Our target was palmitoyl-protein thioesterase 2 from Clupeocephala: MRRCCCTRSLSQRNCGQTRLLWTLLGSCFLSTVFGYKPVVVVHGLFDSSADFTDLNQFINQSHPGTNVSVIDLFDRSASLLPLWKQVEGFKEAIYPIMQNSADGVNLICYSQGGLICRGILSVLPDHNVHSFISLSSPQAGQYGDTDYLKYLFPKFVKSNIYRVCYTSLGQRISICNYWNDPHHREMYVNSSDYLALLNNERPHPNSTVWKENFLRIKKLVLIGGPDDGVIMPWQSSHFGFYDDNETVVEMKYQDVSAAHSPFPDPEFPLLHGQAGNVIVFCFVFFKEWINKQNTVITVMAVNSAKTPS

We started from this 73-residue minibinder: MEEEVEEFLDALREVYGPDFEVKELSPNHAVLVIYGDDKTYERHLFWDDDDDDDDILIEIRIYDLNGNLIRRF

Predicted structure:
């Protein structure tokens, strides 16, 4: 339809009734002034950017005019490359988007992509990510069935995968970077080239800087649920994991030592509280997209508070 | 043979026993086969022999029992 008459027609009735004109002008100005932050999407294991068409459509239906970039790197079998390699490549693609968005960006990171995004946020001291949304990501690790694990290890028994993953070459396979066998925890801690380092389970010279950089985000959104069926235990999406008996210990009941948490405070609140404008966007989006499932959503406000250690 | 490669191959032999075979091993390429009940899983690994930091690229090919390619990624 016609051009908006915003600039010259405030005192004139060129486009219809005065009440309708004021409504259109208000919507036009508010939309222009308060547009939505760009969204960057990082896919999971064996995925590609094409697998996120529905998510992109949902974002644009809910928040029209949002720039959505689904990063087209490390798709399919290339997602088996070591996670630090993928972090470097995704970082190179995402950093220009951050630099071109003075008001910041939001990250939506799915499954293995959620671990990649933690790496990106840890190694970029000047990132401008406002909200990091971790969608069904194995943040505390994986011990169980993954659909694509069966292509790499057909007929596998989960109790045997540690034999392959906790070798030098095994660690060059992305899944093995976050395989966390609760019955071989010492081998996991000593062998993992990615998750054990990023979760501060093994000492590393960069652990403090990684934590400081990650905590520059303003919001952390953790999404998962018992109907997931891929991430095992599903509570890994919320930093929960198995003990020696394969009983899930949730993050809030775990040892509160700073060495076992990527967060600055062991009692860092798992807030289901009120959200800012960006978190409201995330809640509306995920409620409409995943509302049909038993979904657990945790929202955390992150301040640049000093590290206790 | 490099210690790291042998460590990895020994781990696969321990997990799969007779269902595992090294079909090819060269300085820059390997074909590792796992025999499933109704499918054969070939893993083709590629690397650059003259760069220790080089990535190992993995391609997976799945065949039926008649040798027909079912899936590749």
């Amino acid at each position: 339809m016609r051009r908006c008459c915003c600039t010259r027609s405030l005192s004139q009735r060129n486009c219809g009734q005065t009440r309708l004109l004021w409504t259109l002008l208000g919507s036009c100005f508010l939309s222009t002034v308060f547009g939505y932050k760009p969204v960057v999407v990082v896919h999971g294991l064996f995925d590609s950017s094409a697998d996120f068409t529905d998510l992109n459509q949902f974002i644009n239906q809910s928040h029209p005019g949002t720039n959505v970039s689904v990063i087209d790197l490390f798709d399919r079998s290339a997602s088996l490359l070591p996670l630090w390699k993928q972090v470097e490549g995704f970082k190179e693609a995402i950093y220009p988007i951050m630099q071109n968005s003075a008001d910041g960006v939001n990250l939506i990171c799915y499954s293995q992509g959620g671990l990649i995004c933690r790496g990106i946020l840890s190694v970029l001291p000047d990132h401008n990510v406002h909200s990091f949304i971790s969608l069904s990501s194995p943040q505390a690790g994986q011990y169980g069935d993954t659909d694509y694990l069966k292509y790499l290890f057909p007929k596998f028994v989960k109790s045997n995968i540690y034999r392959v993953c906790y070798t030098s070459l095994g660690q060059r396979i992305s899944i093995c970077n976050y395989w966390n066998d609760p019955h071989h925890r010492e081998m996991y801690v000593n062998s993992s080239d990615y998750l054990a380092l990023l979760n501060n389970e093994r000492p590393h010279p960069n652990s403090t800087v990684w934590k400081e950089n990650f905590l520059r985000i303003k919001k952390l959104v953790l999404i998962g649920g018992p109907d997931d069926g891929v991430i095992m235990p599903w509570q890994s999406s919320h930093f929960g994991f198995y003990d020696d008996n394969e009983t899930v210990v949730e993050m809030k009941y775990q040892d509160v030592s700073a060495a076992h948490s990527p967060f600055p405070d062991p009692e860092f609140p798992l807030l289901h509280g009120q959200a800012g404008n960006v978190i409201v966007f995330c809640f509306v989006f995920f409620k409409e997209w995943i509302n049909k499932q038993n979904t657990v959503i945790t929202v955390m406000a992150v301040n640049s508070a000093k590290t206790p250690s | 043979m490099e210690e790291e490669v042998e460590e990895f191959l020994d781990a696969l032999r321990e997990v799969y026993g007779p269902d595992f075979e090294v079909k090819e091993l060269s300085p820059n390429h390997a074909v590792l086969v796992i025999y499933g009940d109704d499918k054969t899983y070939e893993r083709h690994l590629f690397w650059d022999d003259d760069d220790d930091d080089d990535d190992i690229l993995i391609e997976i090919r799945i065949y039926d029992l008649n040798g027909n390619l079912i899936r590749r990624f």

At the site, the binder's helix lay against the target's Val164, Leu169 and Ile173, while its strands covered the target's Phe46, Tyr151, Leu152 and Pro154. Around that hydrophobic surface, acidic binder residues met the target's Lys85, Lys155, Arg163 and Arg172. All structures and outcomes here were computed, not measured. Each mutant was built on the best design so far, the template.

The first mutant, I56T/F73W, reduced predicted binding. The binder's Thr56 still touched the target's Arg172, and its Trp73 stayed against target Phe46 and Tyr151, adding a backbone hydrogen bond to Ser77. However, the neighbouring binder loop residues 54 and 55 lost a hydrogen bond to target Arg172 and contact with Leu81, which may have outweighed that gain.

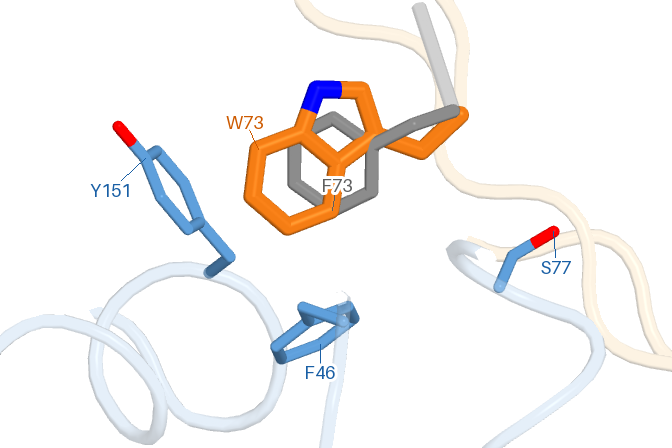
F73W, with the old side chain in gray, the new one in orange, and target Phe46, Ser77 and Tyr151 in blue. Throughout, dashed lines are the polar contacts of just the one model drawn; the text counts only contacts that most of the models share.

After A11I/F73M, modelled binding remained comparable, and the template stayed. The larger binder Ile11 touched target Arg163 instead of Val164. Binder Met73 kept the phenylalanine's aromatic partners and gained a backbone bond to target Ser77, while one hydrogen bond to target Ser168 replaced another.

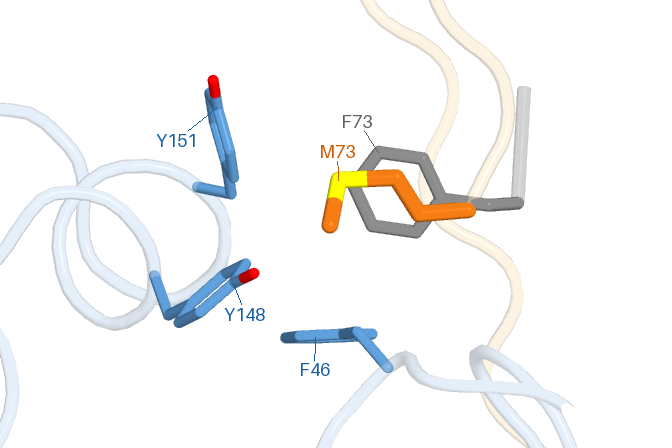
F73M beside target Phe46, Tyr148 and Tyr151.

In silico, V15A/F73W lowered affinity sharply. Binder Val15 had rested on target Asn160 and Arg163, whereas the smaller alanine touched Phe156 instead. Binder Trp73 kept its predecessor's partners, so lost helix packing was a plausible cause, though the tryptophan could have contributed.

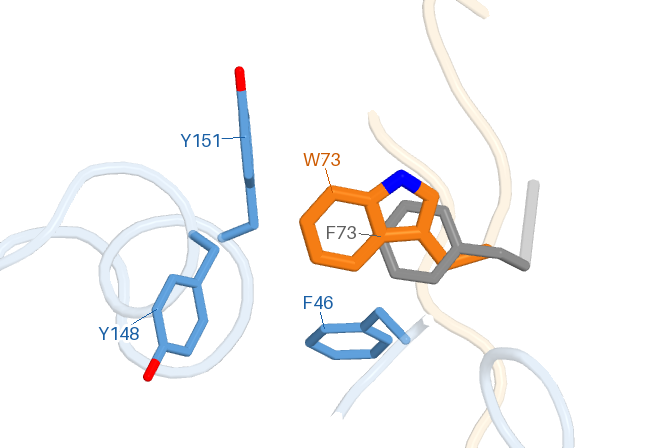
F73W beside target Phe46, Tyr148 and Tyr151.

When the binder carried D55N/F73D, its expected affinity fell. Its neutral Asn55 gave up the salt bridge to target Lys85 and contact with Leu81. Its Asp73 hydrogen-bonded to target Tyr151 but left Phe46, and a carboxylate probably suited that aromatic patch poorly.

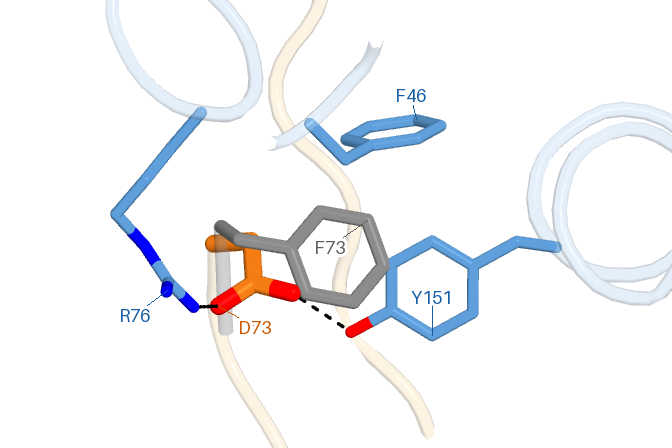
F73D with target Phe46, Arg76 and Tyr151.

In A11S/D55E/I60L/R71K, predicted recognition was far poorer than in the template. Binder Ser11 added a bond to the target's Arg163 backbone, binder Leu60 reached target Phe46, and binder Lys71 still bonded to target Tyr151. Binder Glu55 kept the salt bridge but left target Leu81, and hydrogen bonds to target Ser168 and Arg172 disappeared elsewhere. No single mutation could be blamed.

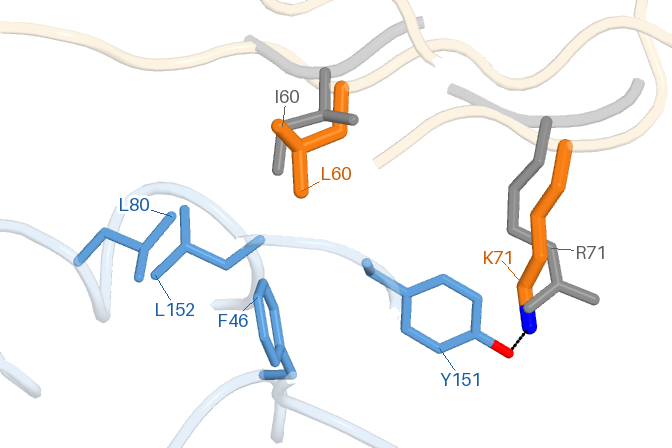
I60L/R71K among target Phe46, Leu80, Tyr151 and Leu152.

What R43H did to computed binding was improve it. Binder Arg43 had hydrogen-bonded to the backbone of target Leu152, and the histidine lay against that leucine instead. A compact ring may have fitted this hydrophobic spot better than a long, charged chain. This mutant became the template.

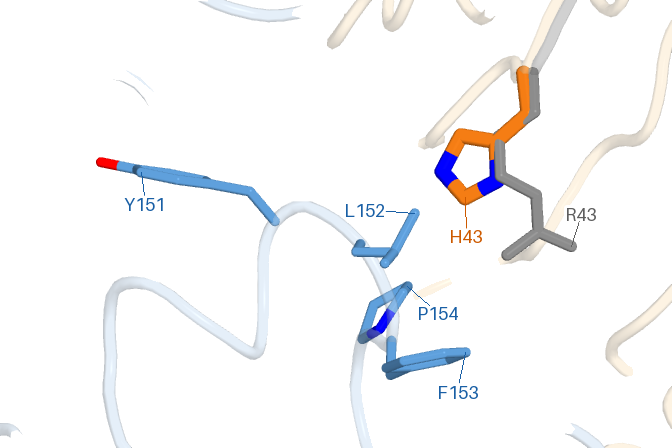
R43H beside target Tyr151, Leu152, Phe153 and Pro154.

After E4N/E14Q/Y16K/I60V, predicted binding deteriorated severely. In the template, binder Glu4 and Glu14 had formed salt bridges with target Arg172 and Arg163, binder Tyr16 had held target Pro154, and binder Ile60 had touched target Phe46 and Leu152. The mutant could not be placed reliably, so there were no new contacts to interpret.

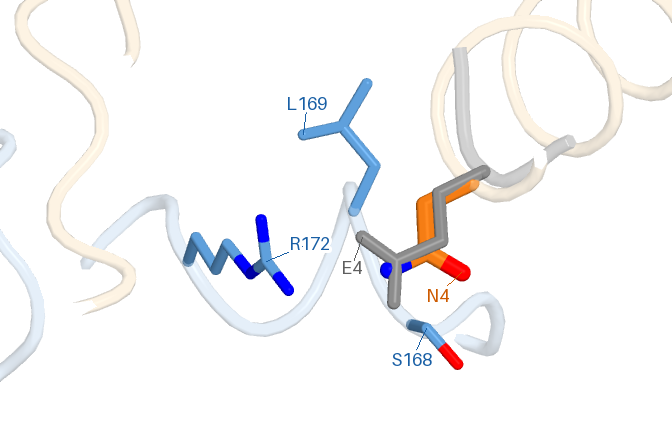
E4N with target Ser168, Leu169 and Arg172.

In silico, I34Y/F73L raised affinity, and both mutations were carried forward. Binder Tyr34 met target Pro154 as the isoleucine had. Binder Leu73 retained target Phe46, Tyr151 and the backbone bond to Ser77, which the template already had. Packing against target Ser77 was lost, as was binder Ile60's against target Leu152, so the contacts did not explain the gain.

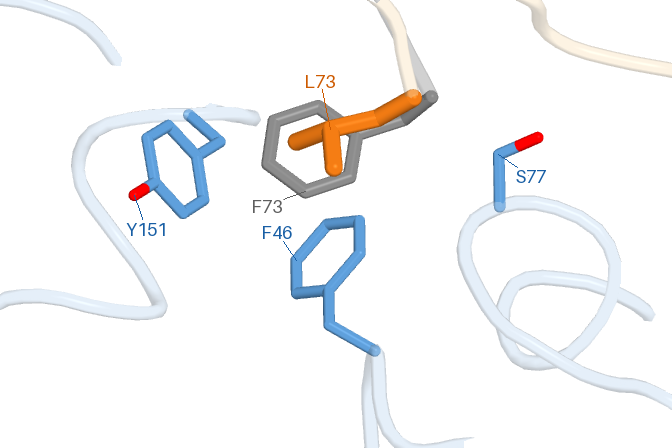
F73L beside target Phe46, Ser77 and Tyr151.

With E4H/H43I in the binder, expected affinity fell steeply. Its His4 hydrogen-bonded to target Ser168 but lacked the glutamate's salt bridge to Arg172. Its Ile43 still touched target Leu152 but could not reproduce the histidine's bond, present in this template, to the target's Tyr151 backbone. Binder Tyr16 also lost its bond to target Pro154. Any of these polar losses might have mattered.

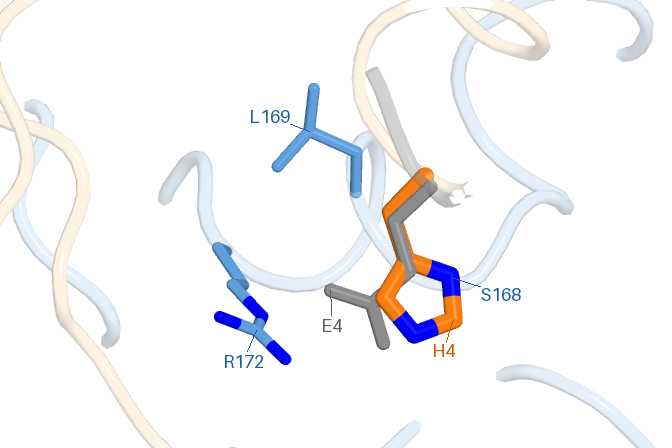
E4H near target Ser168, Leu169 and Arg172.

In E7Q/Y35F/Y41R/D55P, modelled recognition was much poorer. Binder Gln7 and Arg41 kept their respective contacts with target Thr167 and Pro154, and binder position 35 still only grazed target Lys155. Binder Pro55 added target Pro82 but forfeited the Lys85 salt bridge, one possible reason for the decline.

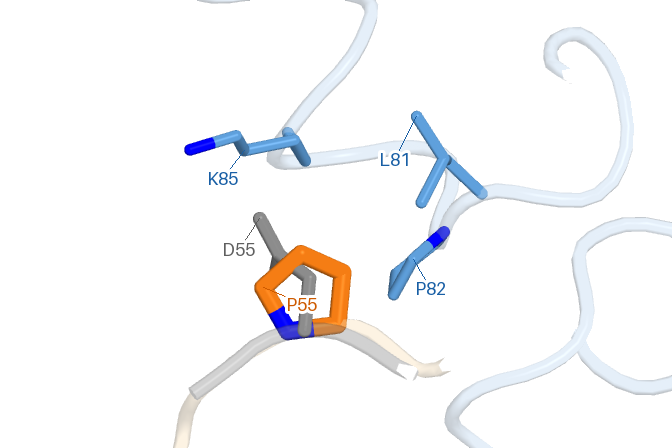
D55P with target Leu81, Pro82 and Lys85.

The mutant D52E/D54S/I56V/I62V improved predicted binding and became the template. Binder positions 52 and 54 still bonded to target Arg172 through their backbones, which probably left their side chains free to vary. Binder Val56 kept target Leu169 but released Arg172, and binder Val62 stayed on target Tyr151, now joined by binder Tyr41. These small shifts did not reveal which mutation helped.

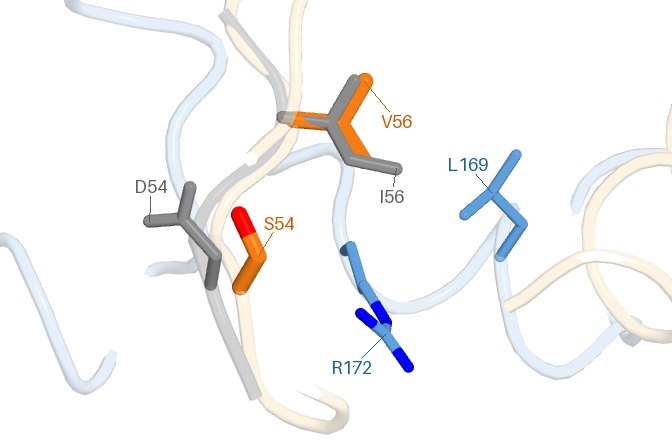
I56V/D54S beside target Leu169 and Arg172.

After L12R, computed binding deteriorated greatly. Binder Arg12 touched target Val164 just as the leucine had, but the helix lost packing against target Thr167 and Arg163. A likely explanation was the cost of bringing a charge onto a hydrophobic surface.

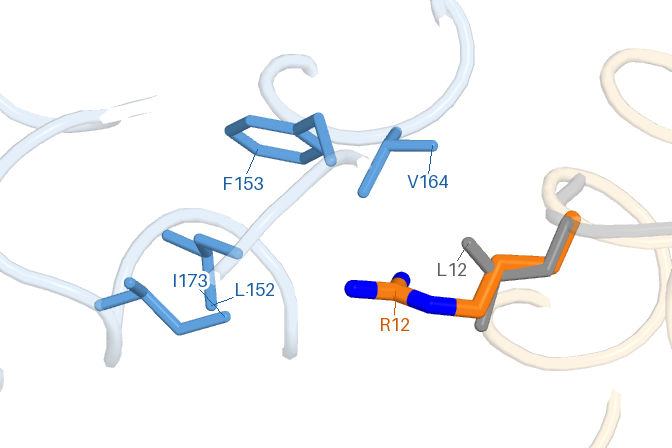
L12R among target Leu152, Phe153, Val164 and Ile173.

In silico, Y41H left affinity essentially unaltered and was not kept. Binder His41 held target Pro154 but lost the tyrosine's contact with target Tyr151, suggesting that this contact was dispensable.

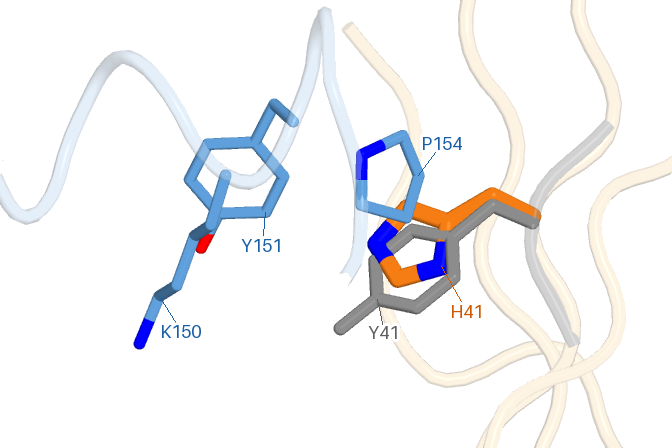
Y41H with target Lys150, Tyr151 and Pro154.

When the binder carried F8Y/D37T, expected affinity held steady, so the template remained. Its Tyr8 covered target Val164, Leu169, Gly170 and Ile173, as the phenylalanine had. Its Thr37 lost the salt bridge to target Lys155, a loss that was apparently either minor or compensated.

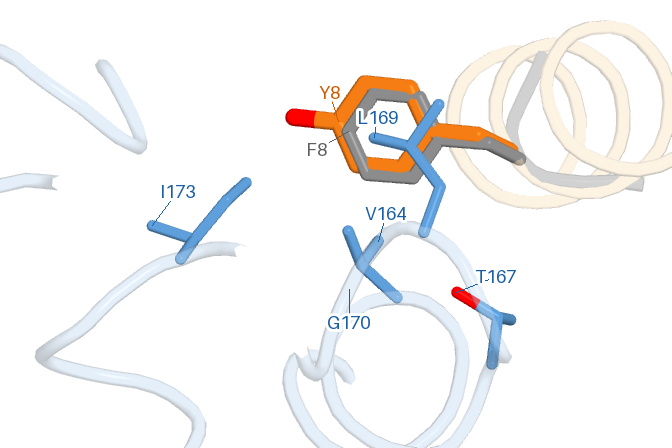
F8Y among target Val164, Thr167, Leu169, Gly170 and Ile173.

In E4D/V5S, predicted recognition was poorer than in the template. Binder position 5 hardly reached target Leu169 before or after. Binder Asp4 touched target Ser168 and Leu169 but lost the Arg172 salt bridge, perhaps because aspartate was too short. The binder's loop also lost Glu52's bond to that arginine and Val56's contact with target Leu169.

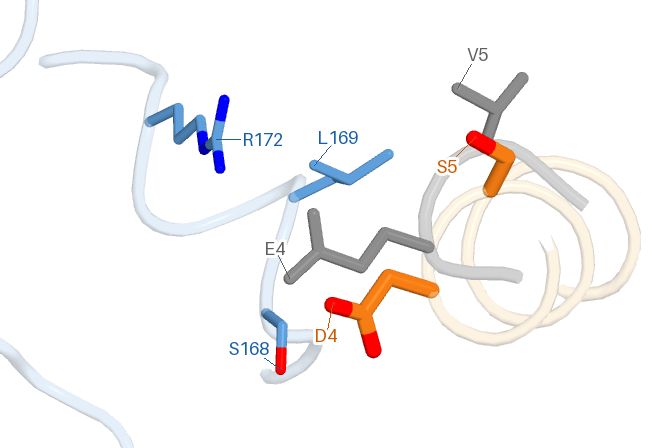
E4D/V5S near target Ser168, Leu169 and Arg172.

What F8Y/P18K/E52D/L57I did to modelled binding was essentially nothing, and it was set aside. Binder Tyr8 kept the same partners, and position 18 still made no lasting target contact. Binder Asp52 preserved the backbone bond to target Arg172, while binder Ile57 only brushed target Leu81, on which the leucine had rested.

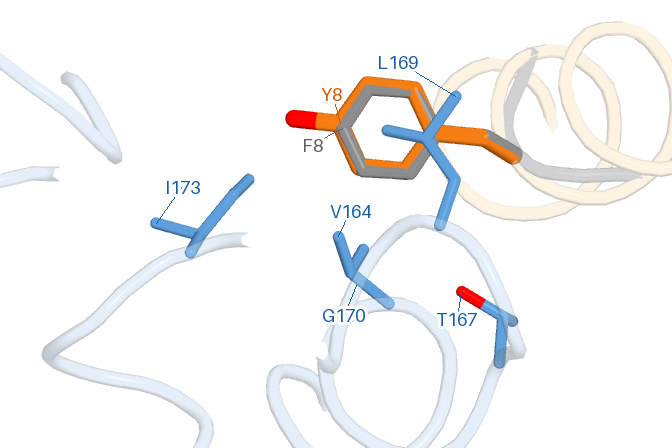
F8Y with target Val164, Thr167, Leu169, Gly170 and Ile173.

The best design, predicted to bind far better than the start, therefore carried I34Y/R43H/D52E/D54S/I56V/I62V/F73L: MEEEVEEFLDALREVYGPDFEVKELSPNHAVLVYYGDDKTYEHHLFWDDDDEDSDVLIEIRVYDLNGNLIRRL

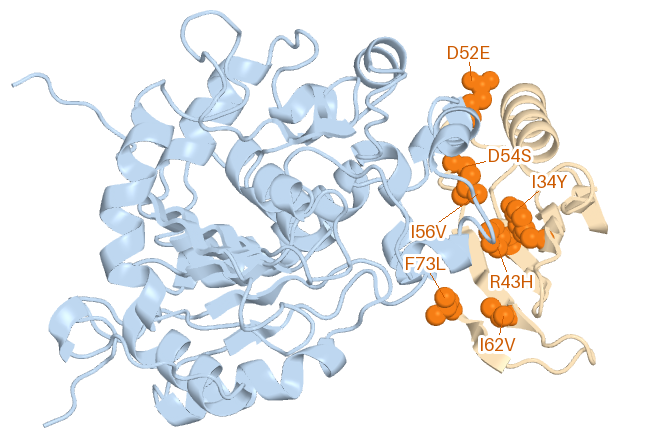
The whole final complex, with the target pale blue, the binder pale orange, and side chains that differ from the start as orange spheres.

So what did this target want? The predictions favored a hydrophobic centre, with an aromatic ring at binder position 8 and leucine at 12 over target Val164, and valine at 15 against target Asn160 and Arg163. On the strands, they favored aliphatic side chains at binder positions 60, 62 and 73 around target Phe46 and Tyr151. Rings at binder positions 16, 34 and 41 surrounded target Pro154, and histidine at 43, beside target Leu152, was the only gain traced to a single mutation.

At the rim, the favored designs paired binder Glu4, Glu14 and Asp55 with target Arg172, Arg163 and Lys85, respectively. The clearest thing to avoid was arginine at binder position 12. Less certainly, since these mutations came in combinations, the predictions also disfavored replacing those acids, even with another acid, shrinking binder Val15, or putting tryptophan or aspartate at position 73.